Mutating a minibinder against a DUF2642 protein

The surface covered by this binder had two parts: a helix near the target's N-terminus, rich in leucine, phenylalanine and methionine, and a C-terminal strand whose backbone was available for pairing. The target was a DUF2642 domain-containing protein from Bacillaceae, and the binder was a 94-residue miniprotein. All structures and binding outcomes here were computed, and none came from an experiment.

Target sequence: MGLLFRSMLRNMQGTNTVITQVFTKCEETNLFGVTVVSVQENFVIFAGAGSGAGSVYYIRIGDILGIEL

Starting binder: SDLTEPIVNFAVAEAMKAGSKSLKEGVKILENAADRIRQLVKDNNSKDVLSVELSVDGDTITFRIGFLEDDGKIVFQTIIVVDGRVFVFFTVAN

The binder's first helix lay against the target helix, while its fourth strand paired with the backbone of target Ile67 and Leu69. Each step mutated the reference, meaning the best binder so far, and mutations were carried forward only when they improved on it.

Step 1 changed phenylalanine 89 to isoleucine, and the binder was predicted to underperform the reference. From the fourth strand, Phe89 had rested against target Phe23, Leu65 and Gly66, whereas isoleucine only grazed Leu65. A greasy side chain apparently was not enough without the ring's reach.

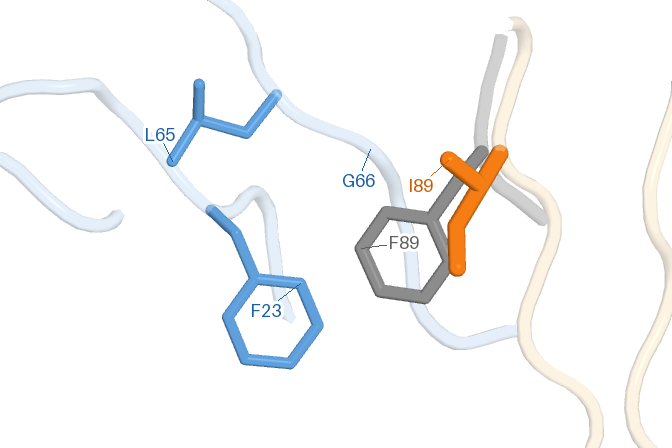
Phenylalanine 89 (gray) to isoleucine (orange), with target Phe23, Leu65 and Gly66 in blue. Throughout, dashed lines are the polar contacts of just the one model drawn; only those that persist from model to model count as bonds in the text.

Step 2 combined asparagine 9 to threonine with valine 88 to tyrosine, and predicted affinity decreased. In the binder's helix, Thr9 only brushed target Asn11, where asparagine had packed. Tyr88 kept valine's contact with target Met8 and its backbone hydrogen bond to Ile67, and added packing against Phe5 and Ile67. Nearby contacts shifted, with binder Val12 leaving target Met8, so the larger ring may have unsettled its neighbors.

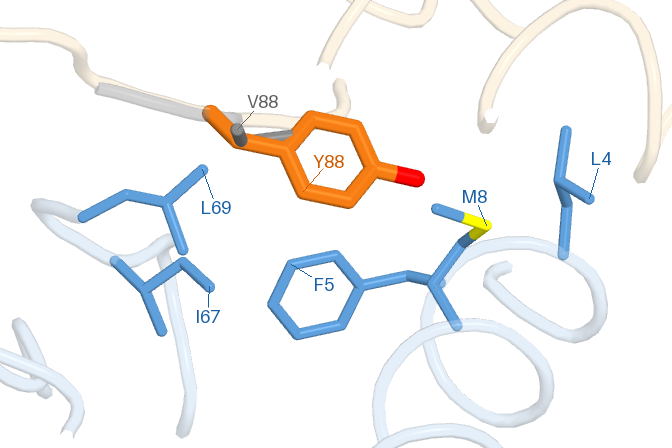
Valine 88 to tyrosine, with target Phe5, Met8 and Ile67.

In step 3, aspartate 71 to glutamate and phenylalanine 90 to methionine made the binder far inferior in predicted binding. No reliable bound arrangement emerged. Asp71 had sat in a loop without lasting target contact, while Phe90 had covered target Leu4, Phe5 and Met8, making the lost ring the likelier cause.

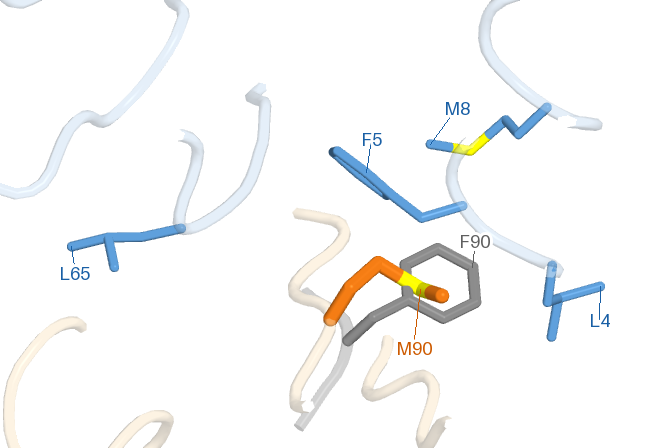
Phenylalanine 90 to methionine, with target Leu4, Phe5, Met8 and Leu65.

Step 4, valine 88 to threonine, was predicted to lower affinity sharply. The binder could no longer be placed with confidence. Threonine has nearly valine's shape but trades a methyl for a hydroxyl, which probably suited the oily surroundings of target Met8 poorly.

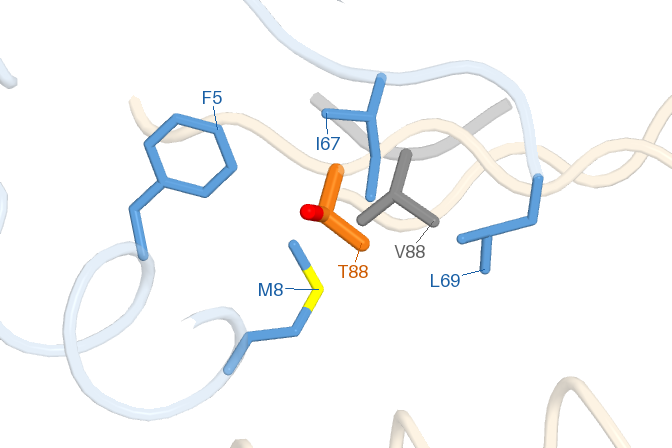
Valine 88 to threonine, overlaid on the reference pose near target Met8 and Ile67.

Judged against the reference, step 5's valine 75 to asparagine and phenylalanine 89 to leucine gave greatly diminished computed binding. The complex became uncertain. Val75, in the third strand, had touched target Leu4, so both mutations altered hydrophobic contacts and either could have contributed.

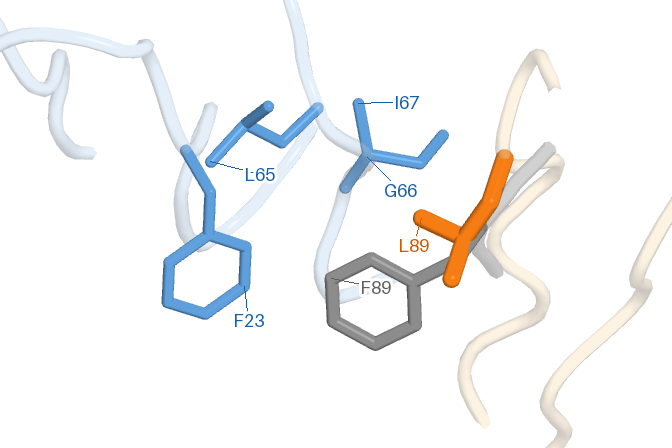
Phenylalanine 89 to leucine, overlaid on the reference pose near target Phe23 and Leu65.

Step 6 assessed valine 88 to asparagine with phenylalanine 90 to isoleucine, and predicted binding fell far short of the reference. No dependable pose remained. Both original residues had leaned on target Met8, and the pair plausibly added polarity there while removing hydrophobic cover.

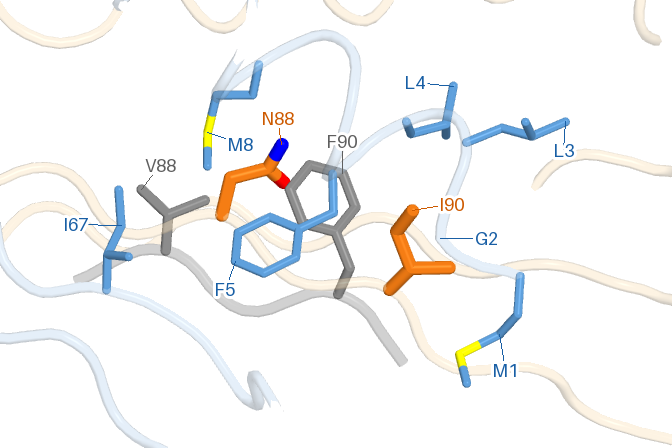
Valine 88 to asparagine and phenylalanine 90 to isoleucine, overlaid on the reference pose near target Leu4, Phe5 and Met8.

With asparagine 9 to glutamine and phenylalanine 90 to tryptophan in step 7, predicted affinity was roughly maintained. Gln9 scarcely reached target Asn11. Trp90 gave up target Leu4, kept Phe5 and Met8, and gained Gly66, Ile67 and a backbone hydrogen bond to Leu65. Another aromatic ring thus seemed acceptable here, although the pair was not kept.

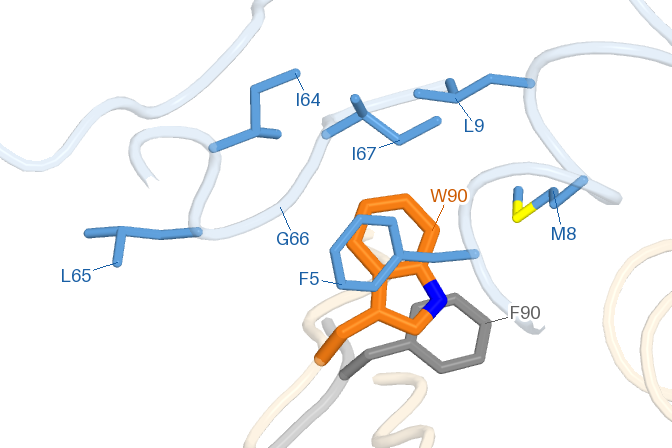
Phenylalanine 90 to tryptophan, with target Phe5, Met8, Leu65, Gly66 and Ile67.

In step 8, arginine 85 to proline and phenylalanine 89 to leucine left the binder far inferior in modelled binding. Its position on the target was unresolved. Arg85 had formed a salt bridge with target Glu68, and proline both lacks that charge and fits strands badly, but its effect could not be separated from losing Phe89.

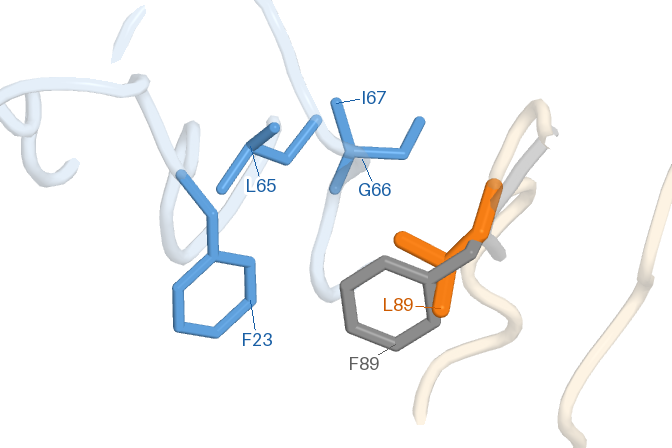
Phenylalanine 89 to leucine, overlaid on the reference pose beside target Phe23, Leu65 and Gly66.

Step 9, valine 92 to glutamate, was predicted to enhance affinity, and this variant became the reference. Glu92, toward the end of the fourth strand, lay against target Met1 just as valine had. A negative charge may suit the target's amino terminus, though the unchanged contact did not itself explain the gain.

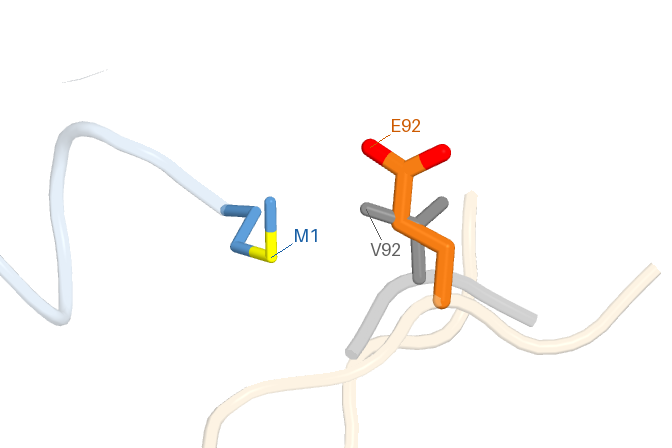
Valine 92 to glutamate, with target Met1.

Against this new reference, step 10's valine 52 to isoleucine conferred essentially no change in predicted binding. Neither side chain at this first-strand position made sustained contact with the target, and valine stayed.

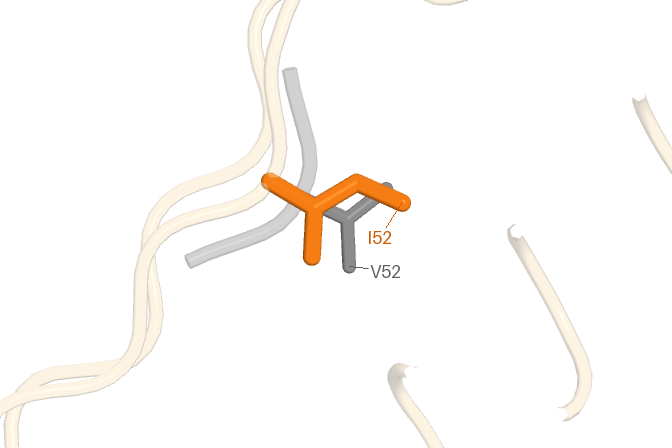
Valine 52 to isoleucine, with no target residue close enough to draw.

Step 11 tried phenylalanine 87 to serine with phenylalanine 89 to glycine, and the binder was predicted to underperform badly. No convincing complex formed. Phe87 had packed against target Phe23 and Glu68, so the pair removed both rings that met Phe23. Glycine may also have loosened the strand.

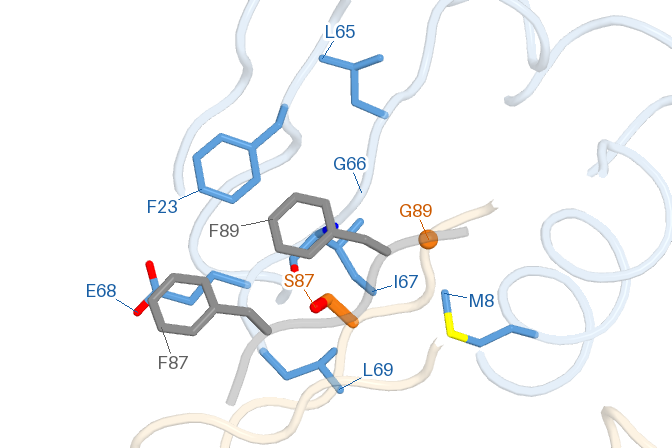
Phenylalanine 87 to serine and phenylalanine 89 to glycine, overlaid on the reference pose near target Phe23, Leu65 and Glu68.

After valine 88 to serine and phenylalanine 89 to tyrosine in step 12, computed affinity dropped steeply. The binder adopted a different pose in which neither residue held steady target contact, losing the backbone bond from position 88 to target Ile67. New hydroxyls at two hydrophobic contacts may have disfavored the original arrangement.

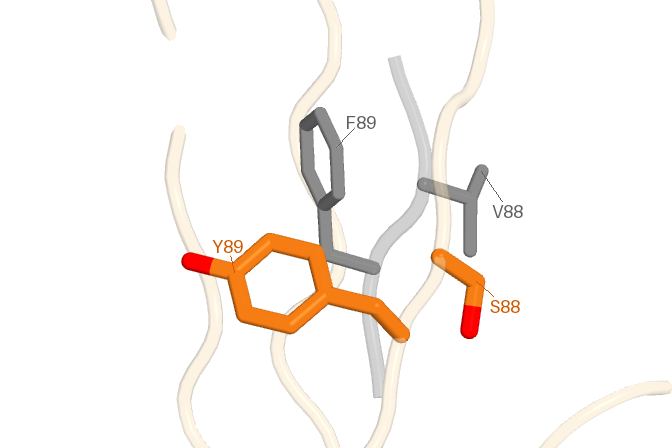
Valine 88 to serine and phenylalanine 89 to tyrosine, with the old binder overlaid on the new pose and no target residue near enough to draw.

In step 13, phenylalanine 87 to asparagine alone made the binder far inferior in expected affinity. It had no trustworthy placement. A small polar amide presumably could not replace the broad ring against target Phe23 and Glu68.

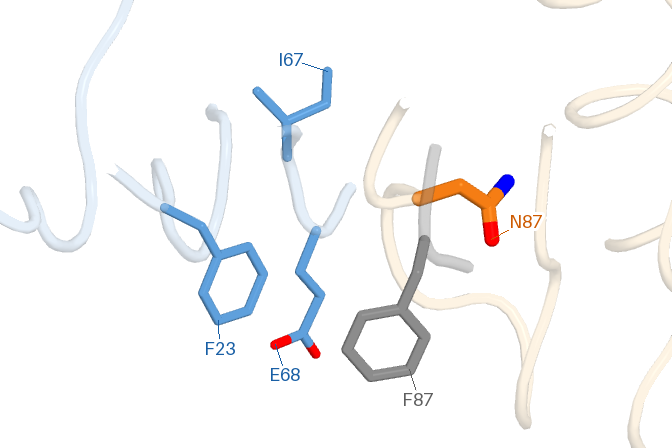
Phenylalanine 87 to asparagine, overlaid on the reference pose near target Phe23, Ile67 and Glu68.

Step 14, glutamate 69 to leucine, was predicted to roughly preserve affinity and was not retained. In the binder's second strand, Glu69 had hydrogen-bonded to the backbone of target Met1. Leucine instead packed against target Leu4, while binder Phe89 lost target Leu65. These gains and losses may have cancelled.

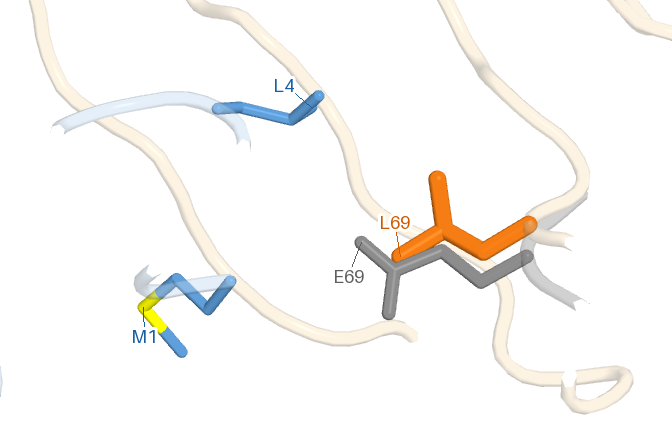
Glutamate 69 to leucine, with target Met1 and Leu4.

Compared with the reference, step 15's phenylalanine 87 to histidine and phenylalanine 90 to leucine gave much weaker predicted binding. His87 kept both packing partners and added a hydrogen bond to target Glu68. Leu90 retained target Met1, Leu4 and Phe5 but lost Met8. Binder Phe67 and Val86 also stopped packing against target Leu4 and Leu69, respectively. The new polar bond apparently could not offset the thinner hydrophobic packing.

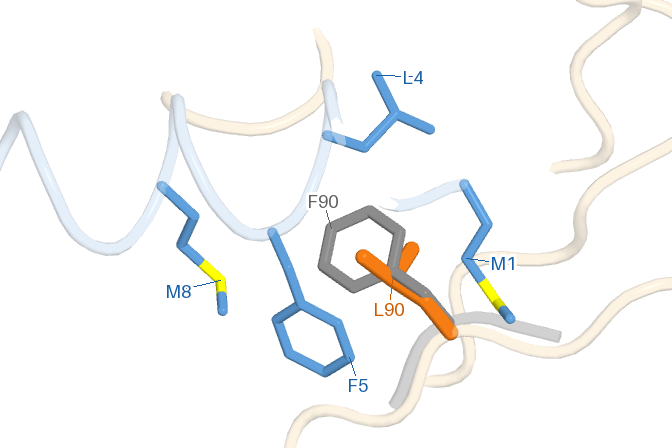
Phenylalanine 90 to leucine, with target Met1, Leu4, Phe5 and Met8.

Step 16 assessed asparagine 9 to histidine with phenylalanine 87 to alanine, and predicted binding trailed far behind the reference. The pose was too uncertain to interpret. Alanine's methyl probably left target Phe23 poorly covered, though the change opposite target Asn11 could also have mattered.

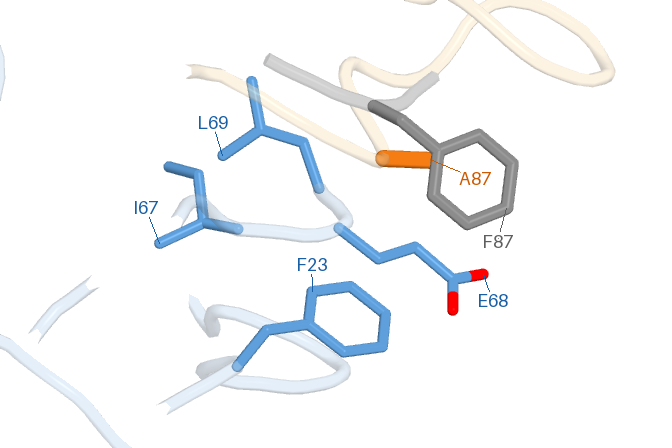
Phenylalanine 87 to alanine, overlaid on the reference pose near target Phe23 and Glu68.

With threonine 4 to asparagine and phenylalanine 63 to leucine in step 17, predicted affinity increased, and both mutations joined the reference. In the binder's helix, Asn4 touched target Leu4 as threonine had, while second-strand position 63 had no steady target contact before or after. Binder Glu69 gained packing against target Leu3 and hydrogen bonds to the backbone of Leu3 and Leu4, although binder Val75 and Val86 lost packing contacts. A subtle repositioning may have let the glutamate cap the target helix, but neither mutation could be credited alone.

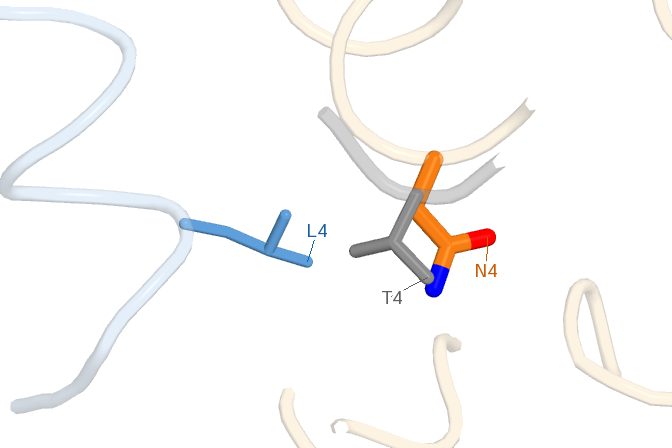
Threonine 4 to asparagine, with target Leu4.

In step 18, glutamate 5 to tryptophan and valine 88 to leucine made the binder far inferior to that reference in predicted binding. Trp5 spread across target Ser7, Met8 and Asn11 but lost glutamate's hydrogen bond to Ser7. Leu88 kept valine's contacts and added packing against target Ile67 and Leu69. Meanwhile, binder Val8 and Val12 lost target Met8, and binder Asn9 lost target Asn11, suggesting that the added bulk displaced the helix.

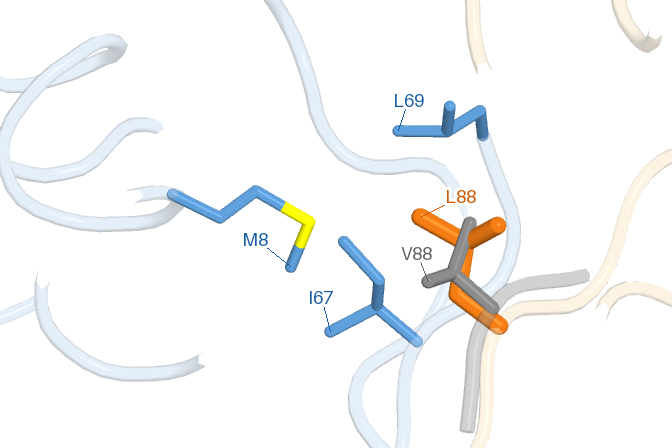
Valine 88 to leucine, with target Met8, Ile67 and Leu69.

The best design overall came from step 17 and carried threonine 4 to asparagine, phenylalanine 63 to leucine and valine 92 to glutamate. It was predicted to bind far better than the start, with a confidently modelled interface.

Final binder: SDLNEPIVNFAVAEAMKAGSKSLKEGVKILENAADRIRQLVKDNNSKDVLSVELSVDGDTITLRIGFLEDDGKIVFQTIIVVDGRVFVFFTEAN

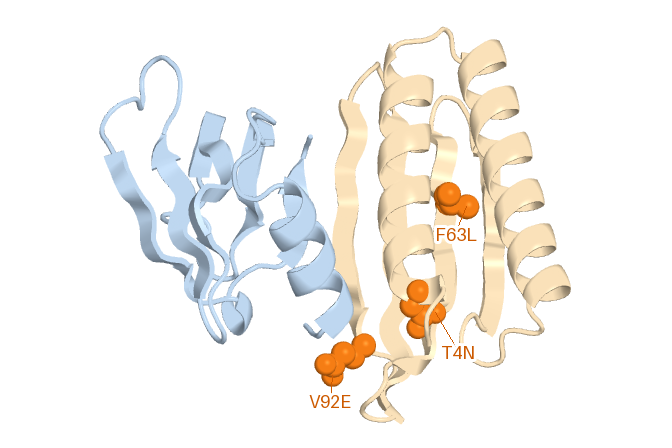
The final complex, with the target pale blue, the binder pale orange and side chains differing from the start as orange spheres.

The predictions favored a binder strand paired with target Ile67 and Leu69 and lined with hydrophobic side chains: phenylalanines at 87 and 89 against target Phe23, valine at 88 against target Met8, and an aromatic ring at 90 against the target helix. Around that core, the favored design placed Glu69 and Glu92 where they hydrogen-bonded to the target's N-terminal backbone, and kept Glu5 opposite target Ser7 and Arg85 opposite target Glu68. The predictions argued against shrinking the rings, making position 88 polar, or adding bulk around target Met8 at the expense of the binder's helix contacts, although the evidence on bulk and on position 90 came only from paired mutations.